Client: The target is the archaeal UPF0201 protein AOA66_0371.

Target sequence: MDEVDVHVEVEVNPTEDPEKVRKAVENIFGSVEFEVKTHGRGSLLIAKSKGIDGLTKLYNLLRRERIRDAARGVLFDGLEEKSTVFYLNKQVAYAGRISFSKPVAESPLGPIKVQIRCDNPRELIEWLAPKTT

Starting nanobody, numbered sequentially: QVQLQESGGGLVQAGGSLRLSCAASGRIDDIELFGWFRQAPGKEREFVAAIIWKISITNYADSVKGRFTISRDNAKNTVYLQMNSLKPEDTAVYYCAANTDLNPRSDFQYWGQGTQVTVSS

Predicted structure:
Amino acid sequence: MDEVDVHVEVEVNPTEDPEKVRKAVENIFGSVEFEVKTHGRGSLLIAKSKGIDGLTKLYNLLRRERIRDAARGVLFDGLEEKSTVFYLNKQVAYAGRISFSKPVAESPLGPIKVQIRCDNPRELIEWLAPKTT
Amino acid sequence: QVQLQESGGGLVQAGGSLRLSCAASGRIDDIELFGWFRQAPGKEREFVAAIIWKISITNYADSVKGRFTISRDNAKNTVYLQMNSLKPEDTAVYYCAANTDLNPRSDFQYWGQGTQVTVSS
């Protein structure tokens, strides 16, 4: 299948406004449908997008903010056979920007977890975050 | 600046196949997306499929998923639509389109003249 799947997970802690967490995701991935599940004392927002629509804002943000070289390293570090996994700072995403995060303990509110599935994730990474020269 | 020329349309029996071609010429260096759209008589133009020109990432309308395949040949500056298991509901004028923008909120900037596909029962 030539289409990509973008899967996003983010915790909503009891002290957080769910609408702000949704906005953080939408700032990076566009208009998406959210599914909510109970998670600990809060909830987990899950968003899925298919195809080109799920990549457009991310592609443009990586260029606008001149962070393709940093993103390239992160995306290759998360590379699996049919996917790449990376994490974003939730608060920075709410501001409409990209800052890569570690999976655990780096942010007190937890990161946005992103998995992009496709047939050739190495080719996808080269397209999203080519070496700049 | 960009010219798009469709070909490959025609009359085909239900269950049959056709391959449409869209030859692109002019200043295509800035093109990010190619797409196929169709318009049946009395209906609005609808999205069929799209492909990112630089890599083979695609979108399909639900009504054609599994039956139609969009592809590209960079050497020939050509985009294809392979249409299999055709149904009478697929009867329409098919248009090739191109866009310099990946933004899904942008209208496509360049359009071909269209090619007729007619599927008979």

Consultant: However plausible they seem, the structures and binding effects here are computed, not measured.

Client: The first round makes L33S in CDR1 and L102M in CDR3. Both leucines touch target Ile52, and Leu102 also meets target Thr56, Tyr59 and Trp127. Is the pair predicted to be neutral for binding?

Consultant: No, highly detrimental, and no reliable pose emerges. Serine gives up hydrophobic surface and methionine trades a branched shape for a flexible one, so either could be responsible. The starting design remains the parent, the best so far.

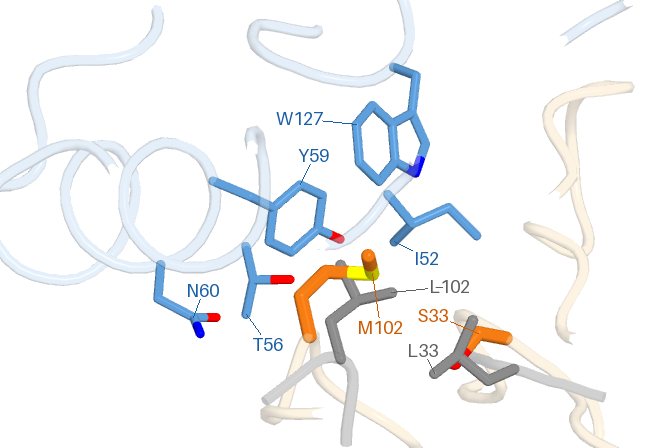
L102M and L33S near target Ile52, Tyr59 and Trp127, with old side chains gray, new ones orange and target residues blue. Throughout, dashed lines are the polar contacts of just the one model drawn; the description keeps to bonds found in a majority of the models.

Client: Next come E32L, N59D and L102Y, again replacing that CDR3 leucine. Binder Glu32 hydrogen-bonds to target Tyr59, and binder Asn59 to the backbone of target Ile52. Does predicted affinity go up or down?

Consultant: Far down, without a credible complex, so the parent stays. Leucine cannot make the glutamate's hydrogen bond, aspartate lacks asparagine's side-chain donor, and tyrosine may crowd the leucine's site. These effects cannot be separated.

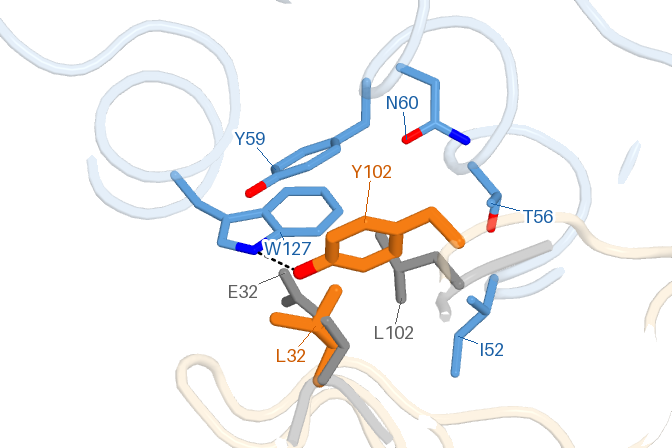
L102Y and E32L with target Ile52, Thr56, Tyr59 and Trp127.

Client: In CDR2, Ile55 lies against target Glu123, Leu124 and Trp127, Ser56 grazes target Asp2, and Thr58 bonds to that aspartate backbone to backbone. Do I55V, S56D and T58V weaken or strengthen the modelled grip?

Consultant: Neither, it is essentially unchanged, and they are not kept. Val55 loses target Leu124, and binder Lys54 leaves target Trp127. Asp56 and Val58 now touch target Met1, which may compensate.

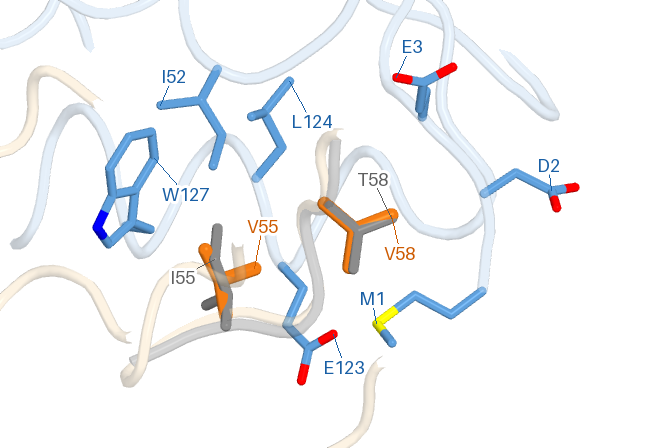
T58V and I55V with target Met1, Asp2, Glu123, Leu124 and Trp127.

Client: Asn103 in CDR3 only brushes target Thr56. Would N103S be expected to mature affinity?

Consultant: No, predicted affinity stays flat, and the parent stands. Serine brushes the same threonine, which suggests the amide contributes little.

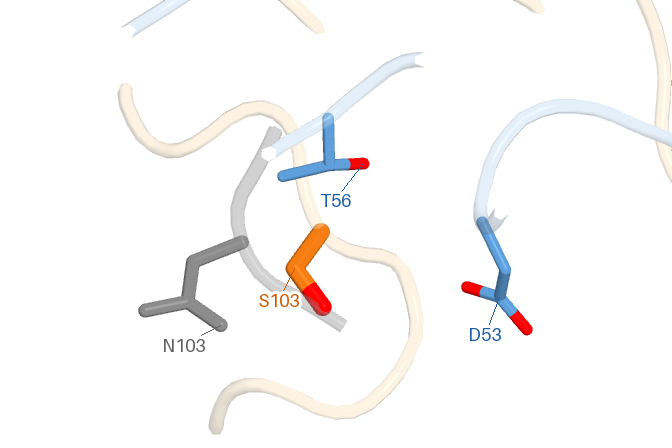
N103S beside target Asp53 and Thr56.

Client: Its neighbor Pro104 lightly touches target Asp53 and Thr56. How does P104A fare against the parent in the predictions?

Consultant: About equally, so it is not adopted. Alanine makes no lasting target contact. Apparently neither the proline's rigidity nor its glancing contacts are essential.

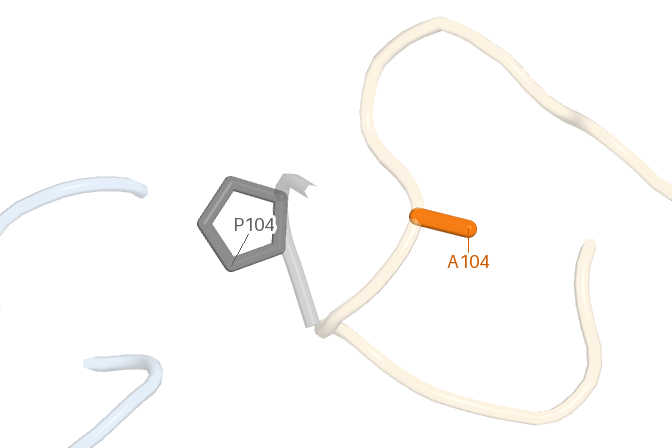
P104A, with the old binder overlaid on the new pose and no target residue close enough to draw.

Client: Now E32Y, S56Q and I57L. Glu32 has its bond to target Tyr59, Ser56 skims target Asp2, and Ile57 rests on target Val4 and Leu55. Is this set neutral for computed binding?

Consultant: No, it is severely detrimental and is dropped. With no trustworthy pose, I can only guess that losing the carboxylate at 32 or changing the branching at 57 disturbs the fit.

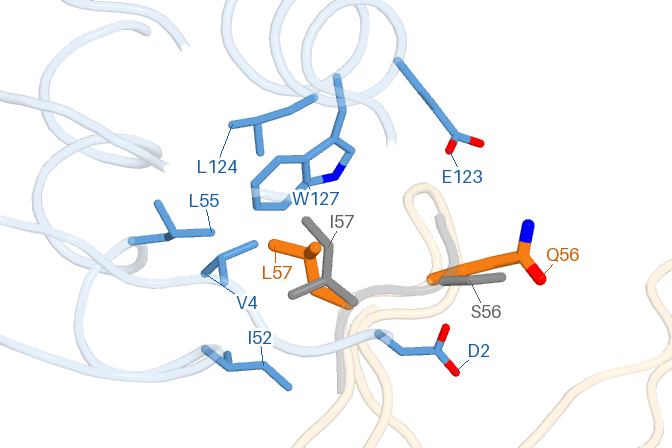
I57L and S56Q overlaid on the parent's pose, with target Asp2, Val4 and Leu55.

Client: This round joins I57L with N59L and N103D. Besides Ile57's hydrophobic contacts and Asn103's slight one, that affects Asn59, which sits against target Gly51 and bonds to the target's Ile52 backbone. Which way does predicted affinity move?

Consultant: Down, so the parent stays. Leu57 retains target Val4 but loses Leu55. Leu59 cannot make the side-chain hydrogen bond, and binder Thr58 loses its backbone bond too. Asp103 still grazes target Thr56, so I suspect the CDR2 substitutions.

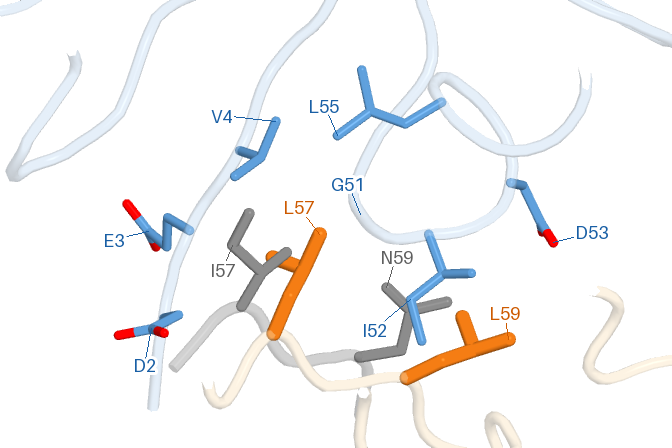
I57L and N59L with target Val4, Gly51, Ile52 and Leu55.

Client: The binder's own Ile52, in CDR2, nestles against target Ile52 and Trp127. Does I52F loosen or tighten the predicted grip?

Consultant: It loosens it greatly, leaving no convincing pose, and is discarded. Both residues are hydrophobic, so shape is the likely issue: a broad, rigid ring may not fit where a compact branched chain does.

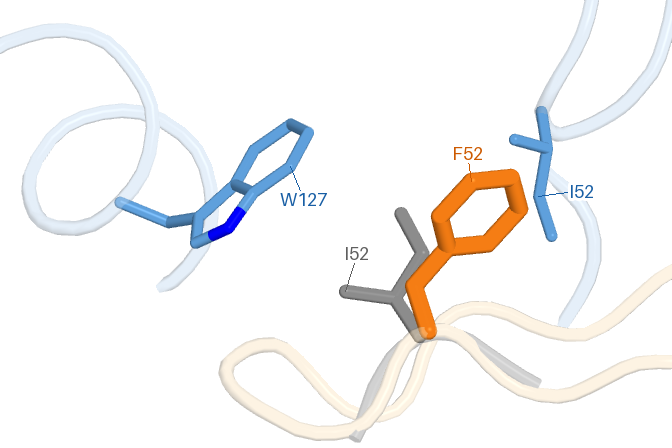
I52F overlaid on the parent's pose, with target Ile52 and Trp127.

Client: Would S56G with P104I count as affinity-maturing in the predictions? Ser56 is marginal at target Asp2, as Pro104 is at target Asp53 and Thr56.

Consultant: Yes, predicted affinity matures, and this becomes the parent. Ile104 packs against target Ile52 and Asp53. Gly56 still only grazes target Asp2, while binder Ile57 exchanges target Leu55 for Gly51. Extra hydrophobic cover on target Ile52 is a plausible cause, though glycine may also help by relaxing the CDR2 turn.

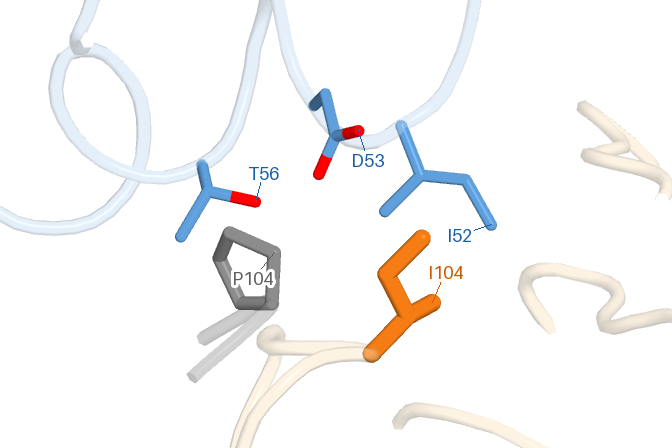
P104I with target Ile52, Asp53 and Thr56.

Client: Next are I55L, G56L and N59S. Ile55 contacts target Glu123, Leu124 and Trp127, Gly56 skims target Asp2, and Asn59 meets target Gly51 and Ile52. How does the modelled variant compare with the new parent?

Consultant: It fares far worse and is not kept. Ser59 preserves the hydrogen bond to the target's Ile52 backbone, but both it and binder Ile57 lose target Gly51. Leu55 loses target Leu124, though valine did too without an overall cost. Leu56 adds no real contact and may strain the turn.

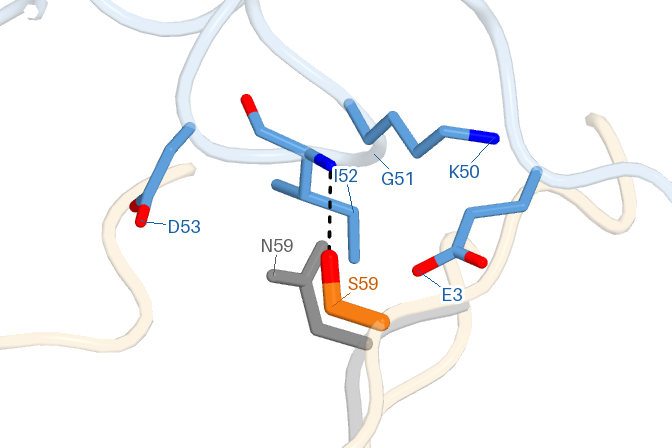
N59S with target Gly51, Ile52 and Asp53.

Client: Phe108 in CDR3 has no persistent contact with the target. Is F108W neutral for predicted binding?

Consultant: No, it is beneficial and joins the parent. Tryptophan makes no persistent contact either, and binder Ile104 loses target Asp53, so the contacts don't explain the gain. The larger ring might support the loop from within the nanobody.

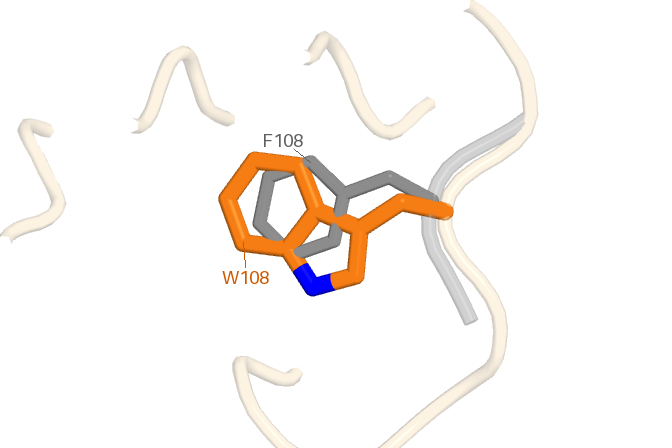
F108W, with no target residue close enough to draw.

Client: In this parent, Ile57 touches target Met1, Val4 and Gly51, with a backbone bond to Met1. Asp101 grazes target Asn60, and Asn103 rests on target Thr56. Do I57V, D101E and N103D push computed affinity up or down?

Consultant: Up, and all three carry forward. Val57 keeps the isoleucine's contacts and adds target Ile52. Glu101 has no stable target contact, and Asp103 stays on target Thr56. Valine may seat the loop more closely while preserving branching near the backbone, but its share of the gain is not isolated.

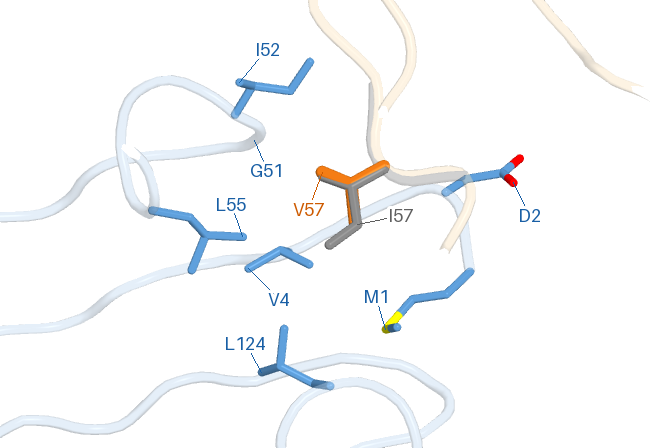
I57V with target Met1, Val4, Gly51 and Ile52.

Client: Now K54F, G56S and I104V. Lys54 lies along target Trp127, Gly56 brushes target Met1 and Asp2, and Ile104 covers target Ile52. Is the predicted grip weaker or stronger?

Consultant: Weaker, so the parent holds. Phe54 makes only glancing contact with the tryptophan, while Ser56 and Val104 keep the same partners. Lysine's flexible chain may follow the indole better than a ring can, although the smaller valine or the loss of glycine could also matter.

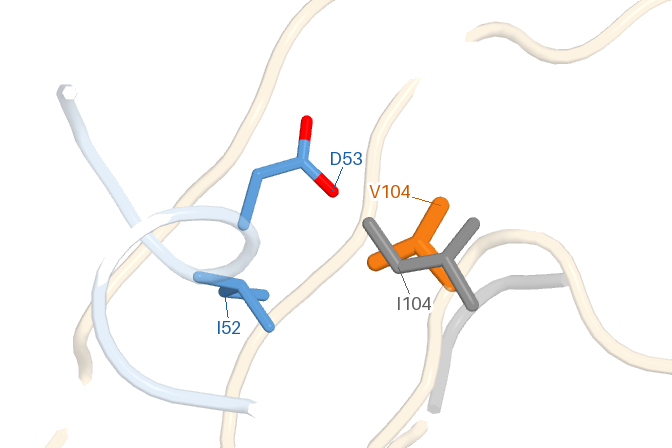
I104V beside target Ile52 and Asp53.

Client: Leu102 currently sits against target Tyr59 and Trp127, and its backbone bonds to target Asn60. Would L102S be expected to mature affinity?

Consultant: No, it sharply erodes predicted affinity and is rejected. Serine still touches target Tyr59, and its backbone bonds to target Thr56 instead, but the Trp127 contact is gone. A small polar residue probably leaves the space between those aromatic rings underfilled.

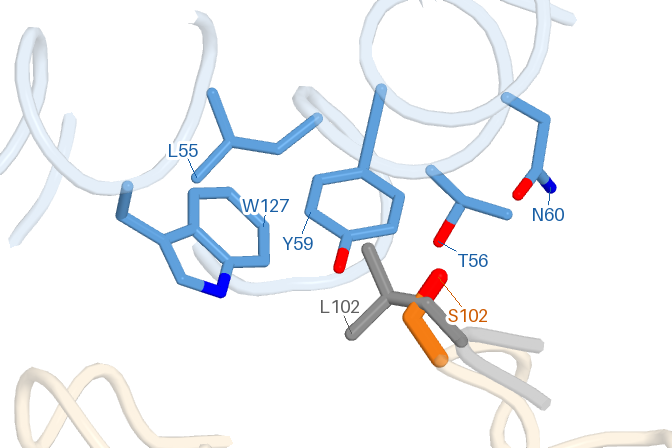
L102S with target Thr56, Tyr59, Asn60 and Trp127.

Client: Leu33 in CDR1 leans on target Ile52. How does L33Y fare against the parent in the modelling?

Consultant: Far worse, with no dependable pose, so leucine stays. As this is a lone substitution, the position itself is sensitive. Tyrosine probably brings too much bulk, or a poorly placed hydroxyl, to a snug hydrophobic site.

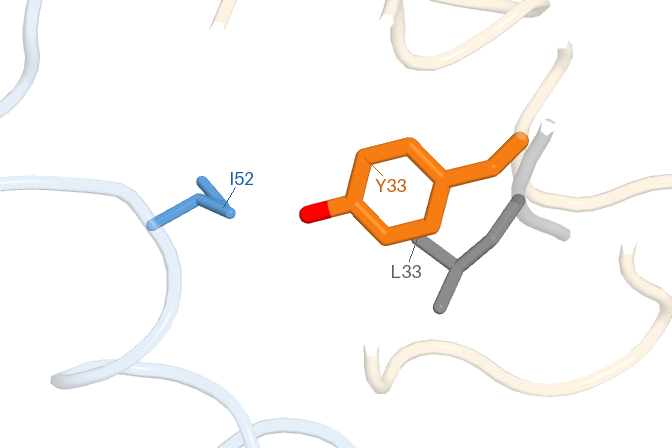
L33Y beside target Ile52.

Client: Consider E32Y, L33W and V57K. Glu32 touches and bonds to target Tyr59, Leu33 meets target Ile52, and Val57 lies among target Met1, Val4, Gly51 and Ile52. Is the combination predicted to be neutral?

Consultant: No, it is strongly detrimental and is set aside, with no clear pose to inspect. Tryptophan may crowd position 33 as tyrosine seemed to, lysine brings charge to a largely nonpolar patch, and the glutamate's carboxylate is lost. Any of these might suffice.

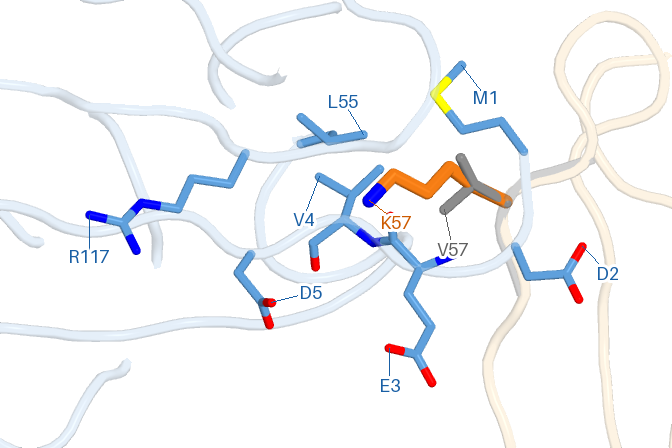
V57K overlaid on the parent's pose, with target Met1, Val4 and Leu55.

Client: K54M and V57M replace the lysine on target Trp127 and the valine whose backbone bonds to target Met1. Does expected affinity rise or fall?

Consultant: It falls steeply, and the parent stays. Met54 still contacts the tryptophan. Met57 keeps target Val4 and reaches Cys118 and Leu124, but gives up Gly51, Ile52 and the bond to Met1. Binder Ile55 loses target Met1 too, although Leu102 gains target Ile52. The longer chain at 57 probably displaces CDR2, but the loss of lysine may contribute.

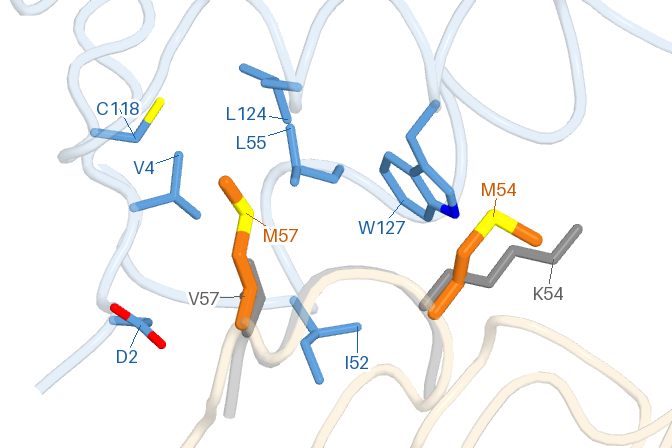
V57M and K54M with target Val4, Cys118, Leu124 and Trp127.

Client: Which design is best overall?

Consultant: The one carrying S56G, I57V, D101E, N103D, P104I and F108W. It is predicted to bind far better than the start, with a confidently modelled interface.

Final sequence: QVQLQESGGGLVQAGGSLRLSCAASGRIDDIELFGWFRQAPGKEREFVAAIIWKIGVTNYADSVKGRFTISRDNAKNTVYLQMNSLKPEDTAVYYCAANTELDIRSDWQYWGQGTQVTVSS

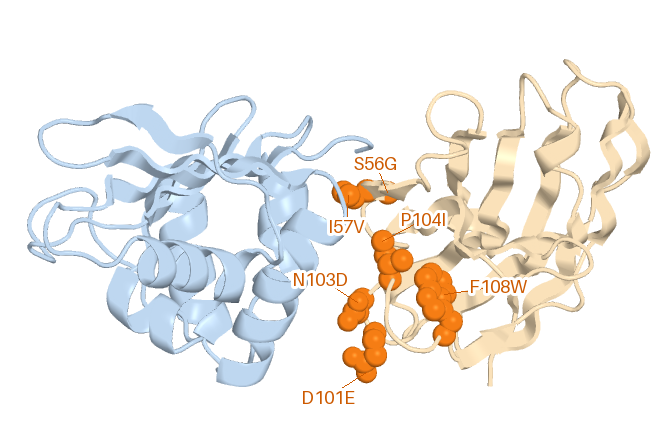
The whole final complex, with the target pale blue, the binder pale orange and side chains that differ from the start as orange spheres.

Client: What does this target want from a binder?

Consultant: The predictions favor compact, branched hydrophobic residues around target Ile52, Tyr59 and Trp127. Binder Leu33, Ile52 and Leu102 have the clearest support, since a lone substitution at each is very costly. Ile104 adds cover on target Ile52, while Lys54 and Ile55 flank target Trp127. A short residue such as Val57 suits the patch by target Met1 and Val4, where its backbone can hydrogen-bond.

Polar contacts complete the modelled interface: binder Glu32 with target Tyr59, binder Asn59 with the target's Ile52 backbone and Asp53, and a salt bridge from binder Arg105 to that aspartate. Position 103 appears tolerant. Trp108 is favored despite lacking steady target contact, and Gly56 is worth keeping, though never isolated.

The predictions argue against aromatic rings at binder positions 33 and 52 and a small polar residue at 102. Less certainly, because those substitutions came in groups, they also disfavor long side chains at 57 and replacing Glu32 or Asn59.